Target, glutathione peroxidase: MNTTKTDIYQLSLDLAQGGSINLADLRNNPVLIVNTATRCGLAPQFEGLEELHQEFFARGLRVIGLPSNQFADQEPETDETVTQVCKLNHGVTFPLTKKVLVNGPQTHPLLVTLKEAAPGFLGARDLKWNFTKFLIWPGAHKIKRYAPTTKPQAIRKDIRRALEASS

Starting minibinder: RLPRKEIAYIFELAEAREMAIGFLEYLDDLRKAGNTEGYDMLKREYDALMKDIEYMEEEAAEAAAANQ

Predicted starting complex, target first:
Amino acid sequence: MNTTKTDIYQLSLDLAQGGSINLADLRNNPVLIVNTATRCGLAPQFEGLEELHQEFFARGLRVIGLPSNQFADQEPETDETVTQVCKLNHGVTFPLTKKVLVNGPQTHPLLVTLKEAAPGFLGARDLKWNFTKFLIWPGAHKIKRYAPTTKPQAIRKDIRRALEASS
Amino acid sequence: RLPRKEIAYIFELAEAREMAIGFLEYLDDLRKAGNTEGYDMLKREYDALMKDIEYMEEEAAEAAAANQ
Repeated sequence: MNTTKTDIYQLSLDLAQGGSINLADLRNNPVLIVNTATRCGLAPQFEGLEELHQEFFARGLRVIGLPSNQFADQEPETDETVTQVCKLNHGVTFPLTKKVLVNGPQTHPLLVTLKEAAPGFLGARDLKWNFTKFLIWPGAHKIKRYAPTTKPQAIRKDIRRALEASS
Repeated sequence: RLPRKEIAYIFELAEAREMAIGFLEYLDDLRKAGNTEGYDMLKREYDALMKDIEYMEEEAAEAAAANQ
């Protein structure tokens, strides 16, 4: 095996409304990554994700949405419109990146690393639907994947544990 | 060890069934919350998933019958 594990803290995420997040700045923060889609039946999860953002932001949690159109063409918004749609329809205030690919040869580098570090059902690495989540503990010493149908509120216990690890 | 195609098939049907269970739970939550637009949206996705499951189950049944 000659695969070199990508250090996620060398990556930056381009934001839909401009600018970027340098992941190195979040090394001491738990980070919740979610692939999102505004035209999905699971889109009400945006509101649960916003509740996590509001509850834990001051304690160090960072929630970041990665929009993708790869599942049933359910993200028709452009990079220029997706943030406002999420804000108007669901009250979202956490950042969204520019649209990304989550499976296939052009998968975003962050998701390549997350998929390898935290495989899903029966060891499958590919994402299977919108609203798959990854919680990254500070320093990325632990990474956990959550299924599309896992409610955001069910992640609260692990977020508390990750916030304790940020000391 | 199963060939990769058979492993992928097992994952597809098993995953589809698990996702359908999750969709049903979320549909119940949306109904209780009175979120009719979200419910209708997820219901269409659930119905499409169930058609895929039925297709995969028919394929499995045809394979089993061919082995008799």

All structures and effects described here are computed predictions, not laboratory measurements.

## Trial 1: Y26W

Binder Y26, in helix 1, rests against target L42, Q45 and K151. What does Y26W do?

Prediction: It is expected to enhance affinity and becomes the reference, the design on which further replacements are made. W26 keeps those contacts and adds target T149, hydrogen bonding to its backbone. The larger ring and its NH donor probably explain the gain.

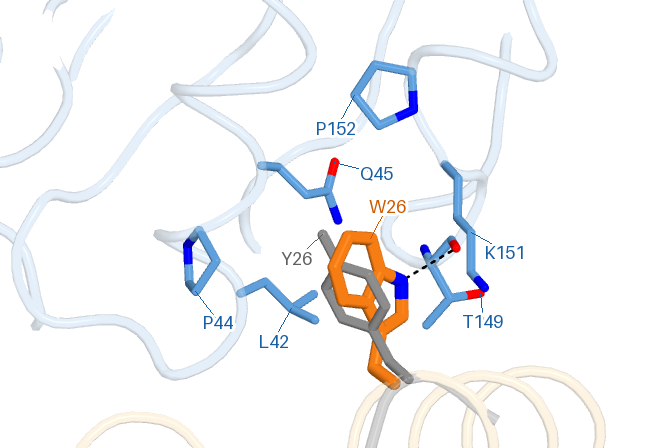
Y26W, with the old side chain gray, the new one orange, and target residues including L42, T149 and K151 blue. Dashes in these pictures mark polar contacts in a single prediction; the text goes by what most predictions agree on, which may be fewer bonds.

## Trial 2: A14S/L42I

Binder A14 (helix 1) touches target F121, while binder L42 (helix 2) meets target G41 and L42. How does A14S/L42I fare?

Prediction: The variant is far less likely to bind, by the model, and is dropped. It cannot be placed reliably on the target. Serine's polarity or isoleucine's branching near the backbone might spoil a close fit.

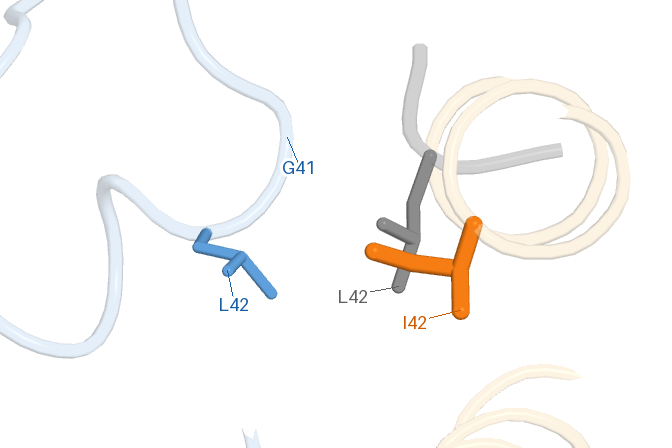
L42I beside target G41 and L42.

## Trial 3: E15Y

In helix 1, binder E15 lies against target F121 and K128. What follows from E15Y?

Prediction: Reduced affinity is expected, so E15 stays. Tyrosine touches the same residues, but presumably sacrifices glutamate's attraction to the positively charged lysine.

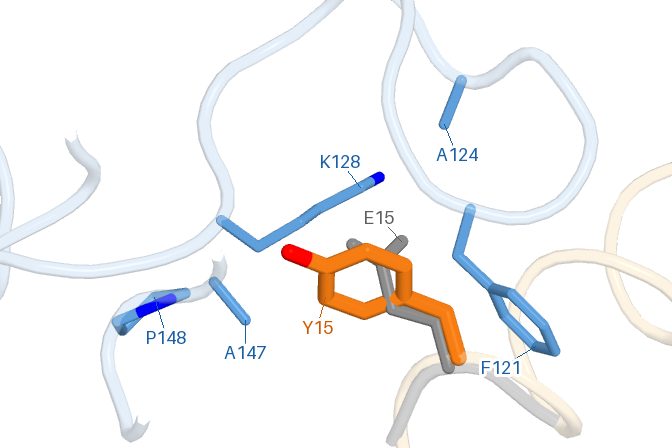
E15Y near target F121 and K128.

## Trial 4: I10G/E45D

Binder loop residue I10 has no lasting target contact. Binder E45, in helix 2, touches target C40 and W129 and hydrogen bonds to Q74 and the G41 backbone. What does I10G/E45D do?

Prediction: The pair is expected to enhance affinity and becomes the reference. The G10 backbone hydrogen bonds to target K128, binder I7 reaches target W129, and binder F11 shifts from target L122 to K128. The shorter D45 retains only target Q74 and W129. Glycine's flexibility may let the loop settle closer, though neither replacement is tested alone.

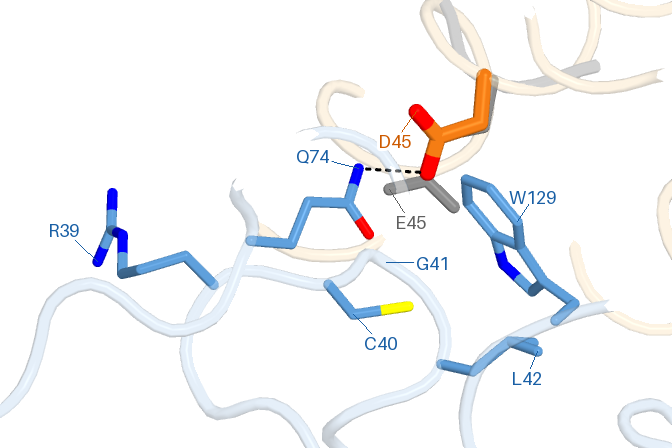
E45D among target C40, G41, Q74 and W129.

## Trial 5: E37A/L42F

In helix 2, binder E37 has no regular target partner, whereas binder L42 contacts target G41 and L42. What about E37A/L42F?

Prediction: By the model, binding is much less likely, and the reference stands. F42 keeps leucine's partners, A37 gains none, and target W129 trades binder I7 and F23 for Y9. A bulky ring at position 42 may shift the binder.

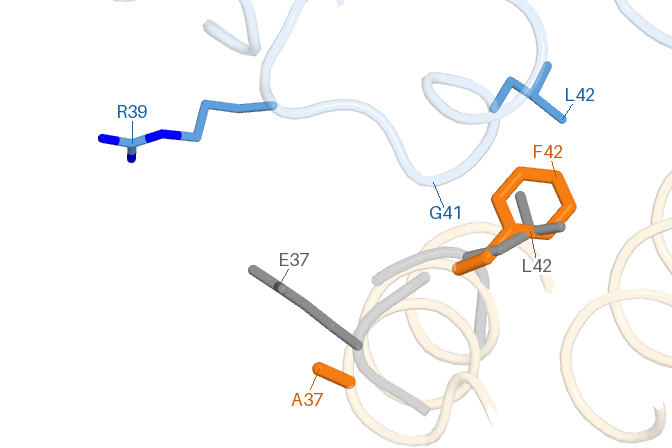
E37A/L42F with target R39, G41 and L42.

## Trial 6: G22N/W26Y

In helix 1, binder G22 grazes target T149, while W26 bonds to that residue's backbone and touches target L42, Q45 and K151. How does G22N/W26Y compare?

Prediction: It is expected to reduce affinity sharply and is discarded. N22 hydrogen bonds to target T149, but Y26 loses tryptophan's bond and the Q45 contact. Binder I7, G10 and A14 also lose their partners. The new bond apparently cannot offset these losses.

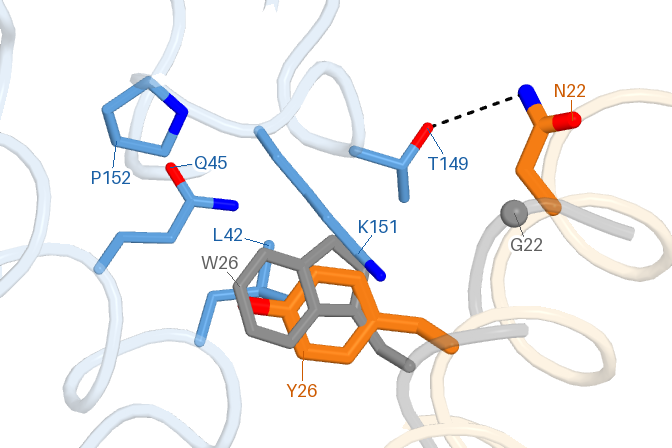
G22N/W26Y facing target L42, Q45, T149 and K151.

## Trial 7: F23W

Binder F23, in helix 1, sits against target W129 and T149. What does F23W change?

Prediction: Expected affinity is about the same, and F23 stays. W23 exchanges target T149 for L42. Binder Y9 reaches target W129, while binder I7, G10 and A14 lose contacts. The larger ring seems to rearrange the interface without net benefit.

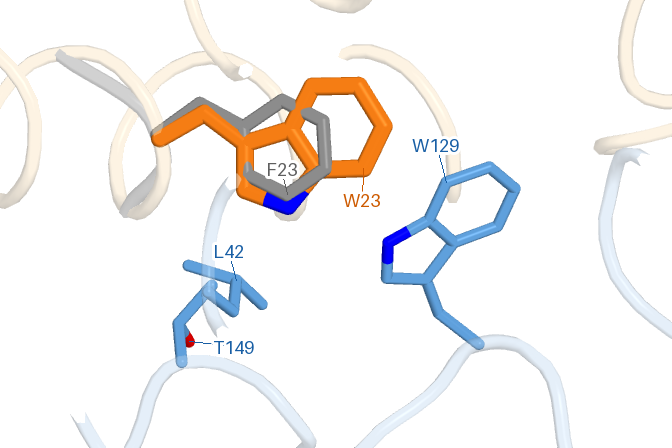
F23W beside target L42, W129 and T149.

## Trial 8: K5R/A14E

Binder loop residue K5 forms a salt bridge with target D73, and binder A14 touches target F121. What comes of K5R/A14E?

Prediction: The variant is about as likely to bind, by the model, and is not adopted. R5 loses the bridge and E14 still touches target F121, suggesting that the bridge is dispensable and position 14 can accept a polar residue.

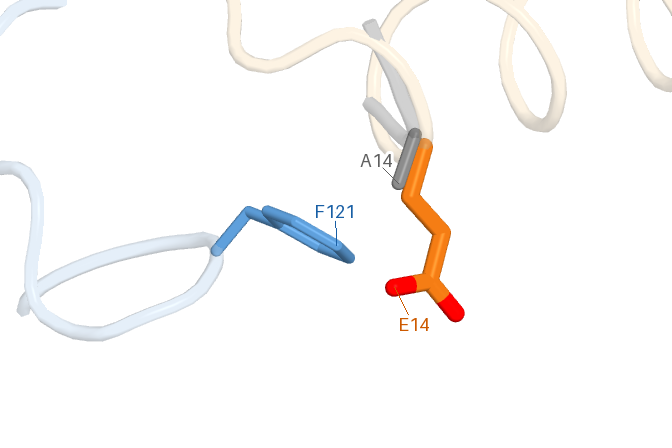
A14E next to target F121.

## Trial 9: I7V/W26Y

Binder loop residue I7 contacts target W129. Binder W26 meets target L42, Q45 and K151 and bonds to the T149 backbone. How does I7V/W26Y fare?

Prediction: The pair is expected to reduce affinity, so the reference holds. The shorter V7 loses target W129, which binder Y9 now touches. Y26 hydrogen bonds to target Q45 instead of T149. Together with trials 1 and 6, this suggests that tryptophan suits the site better.

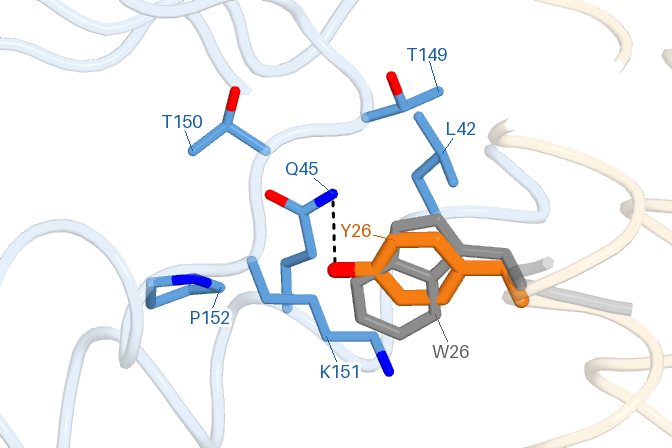
W26Y among target L42, Q45, T149 and K151.

## Trial 10: L42A/D45L

Binder L42 rests on target G41 and L42, while binder D45 bonds to target Q74 and touches W129. What does L42A/D45L do?

Prediction: A large drop in affinity is expected, and both replacements are dropped. No dependable binding arrangement emerges. Alanine offers less nonpolar surface and leucine's side chain cannot hydrogen bond, so either could contribute.

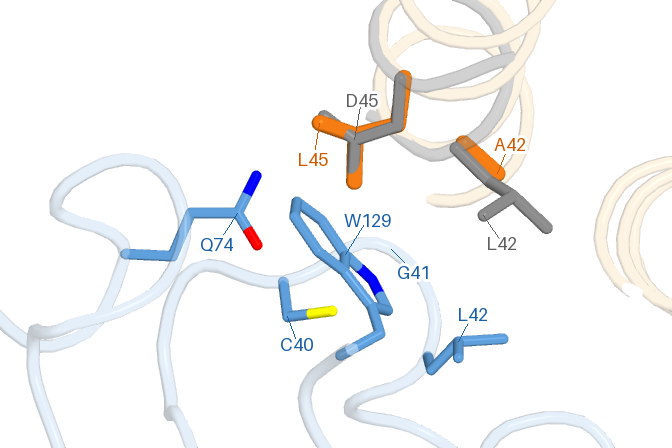
L42A/D45L laid onto the reference's pose, near target G41, L42, Q74 and W129.

## Trial 11: F11M/D45E

Binder loop residue F11 leans on target K128, and binder D45 engages target Q74 and W129. What follows from F11M/D45E?

Prediction: This design is more likely to bind, by the model, and becomes the reference. M11 still touches target K128. E45 leaves target W129 but bonds to both Q74 and the G41 backbone, and binder W26 gains target P152. Glutamate's reach or methionine's flexibility may help, but their shares cannot be separated.

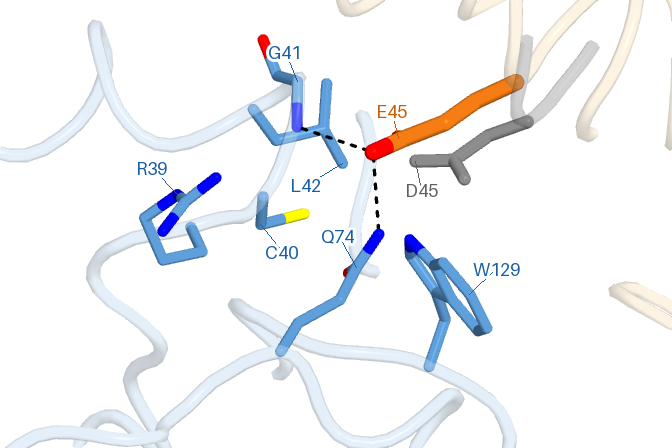
D45E with target G41, Q74 and W129.

## Trial 12: E45Y

Binder E45 hydrogen bonds to target Q74 and the G41 backbone. What happens with E45Y?

Prediction: It is expected to reduce affinity greatly, so E45 stays. Tyrosine lies against target A72, Q74 and W129 but makes neither bond. This site appears to favor a carboxylate's hydrogen bonds over aromatic bulk.

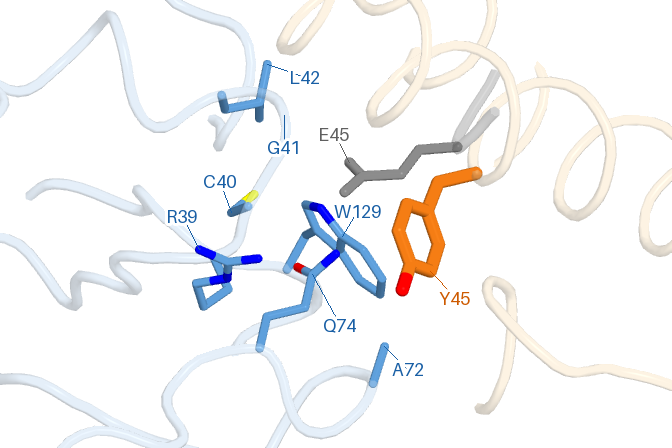
E45Y among target G41, A72, Q74 and W129.

## Trial 13: M19K

Binder M19, in helix 1, nestles against target W129. How does M19K compare?

Prediction: The model makes binding far less likely, and M19 is retained. K19 keeps target W129 and bonds to the K128 backbone, but binder I7, G10 and M11 lose their hold on these residues. A positive charge near target K128 may displace the loop.

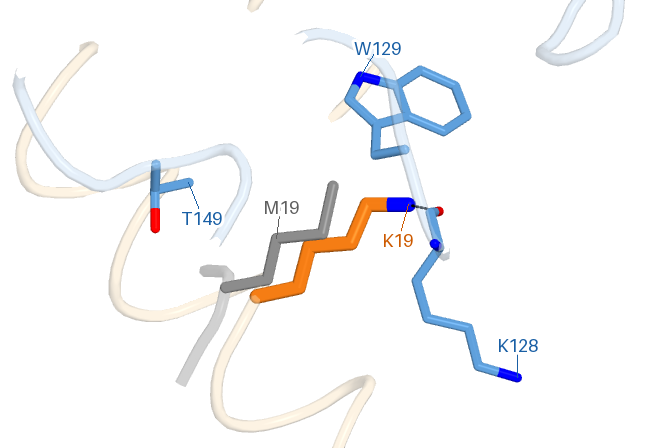
M19K near target K128, W129 and T149.

## Trial 14: A65E

Binder A65, late in helix 2, has no persistent target contact. What does A65E do?

Prediction: Expected affinity hardly changes, and the reference stays. E65 also finds no partner, probably being too distant to matter.

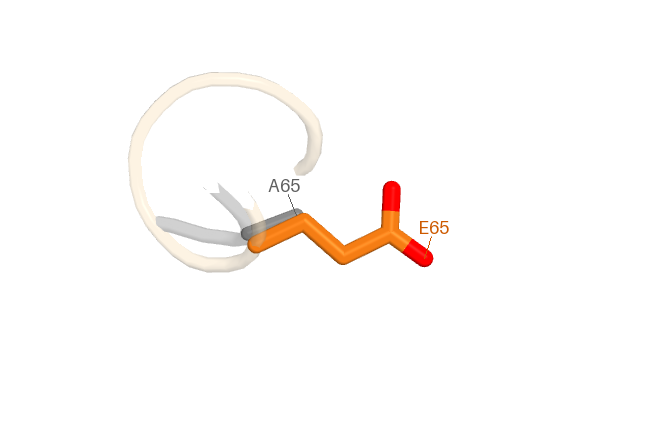
A65E, with no target residue close enough to draw.

## Trial 15: D28A/A63E

Neither binder D28 (helix 1) nor A63 (helix 2) consistently touches the target. What about D28A/A63E?

Prediction: Binding is about equally likely, by the model, and neither replacement is kept. Both new residues remain outside the interface, which plausibly explains why their charges matter little.

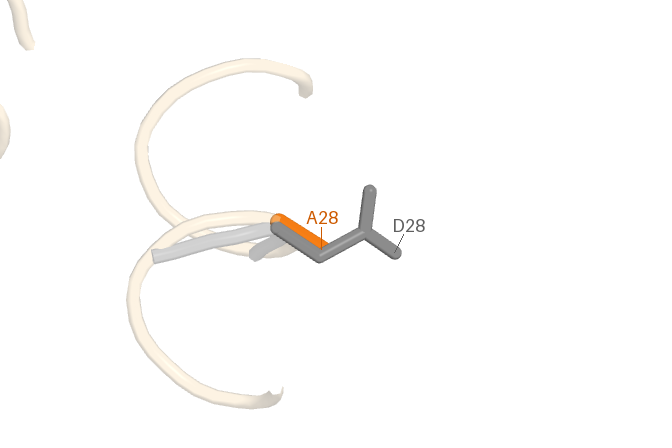
D28A, with no target residue within drawing range.

## Trial 16: W26T/E45H

Binder W26 spans target L42, Q45, K151 and P152 and bonds to the T149 backbone. Binder E45 bonds to target G41 and Q74. How does W26T/E45H fare?

Prediction: Much lower affinity is expected, leaving the reference in place. The binder's placement is too uncertain to assign contacts. Losing the broad ring, the carboxylate or both is the likely cause.

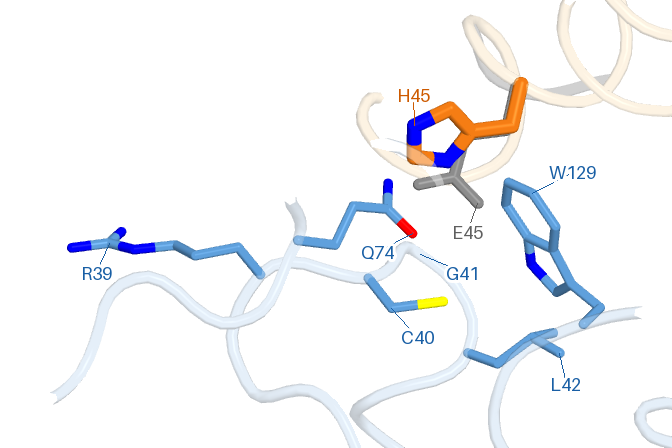
E45H near target C40, G41 and Q74.

## Trial 17: A63E

Binder A63, in helix 2, lacks a stable target contact. What does A63E do alone?

Prediction: It is expected to leave affinity roughly unchanged and is not adopted. Binder E12 now touches target L122, but E63 itself has no partner, consistent with trial 15.

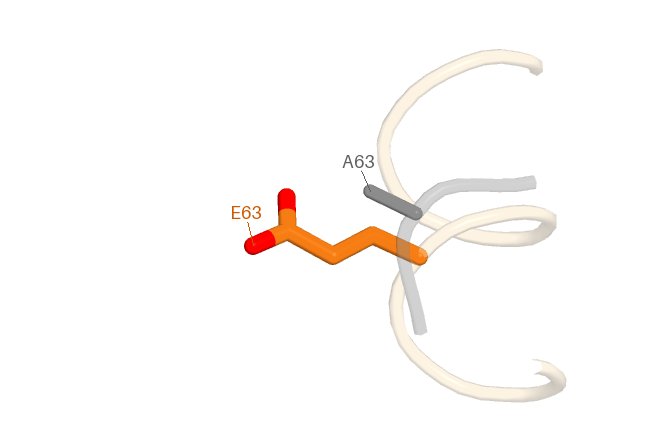
A63E, with no target residue near enough to show.

## Trial 18: N35L/L42F

Binder loop residue N35 brushes target P44, and binder L42 contacts target G41 and L42. What comes of N35L/L42F?

Prediction: The variant is far less likely to bind, by the model, and is set aside. No reliable complex is available to explain why. Trial 5 shares L42F, making crowding by the ring a plausible but unproven cause.

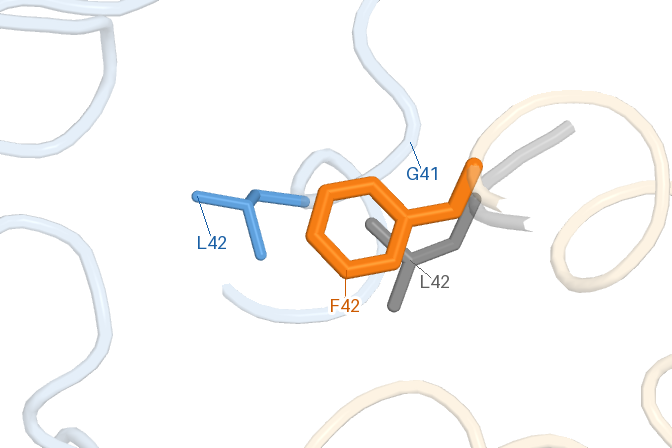
L42F against target G41 and L42.

## What the predictions favor

The best design comes from trial 11 and carries I10G/F11M/Y26W, with position 45 back at glutamate. By the model, it is far more likely to bind than the starting design, and its interface is confidently predicted.

Final sequence: RLPRKEIAYGMELAEAREMAIGFLEWLDDLRKAGNTEGYDMLKREYDALMKDIEYMEEEAAEAAAANQ

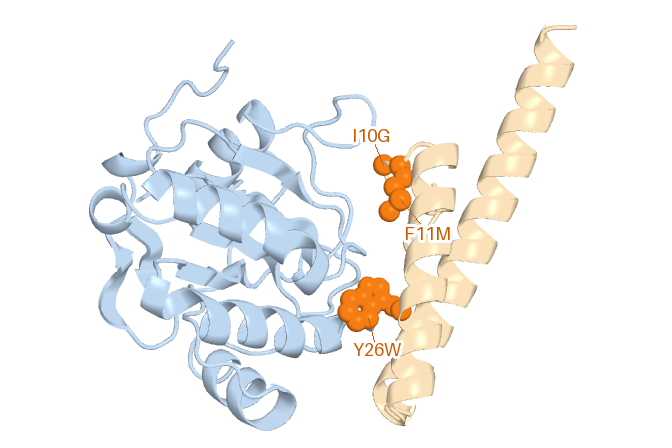
The final complex, with the target pale blue, the binder pale orange and side chains that differ from the start as orange spheres.

In binder helix 1, the predictions favor tryptophan at 26, covering target L42, Q45, K151 and P152 while bonding to the T149 backbone. They prefer nonpolar methionine to lysine at 19, against target W129, and glutamate to tyrosine at 15, where the final design forms a salt bridge with target K128. Position 23 accepts either phenylalanine or tryptophan, and binder D29 pairs with target K151.

In the binder's opening loop, the favored combination sets I7 against target W129 and G10 and M11 against target K128, although these positions were only changed alongside others.

In helix 2, the predictions favor a carboxylate at 45 for hydrogen bonding to target Q74, with glutamate also reaching the G41 backbone. They favor leucine at binder position 42, against target G41 and L42: every variant without it fares far worse, though each carries a second replacement. Binder positions 28, 63 and 65 appear to matter little. The changes to avoid are shrinking W26, reshaping L42, placing lysine at 19 and removing the acid at 15 or 45.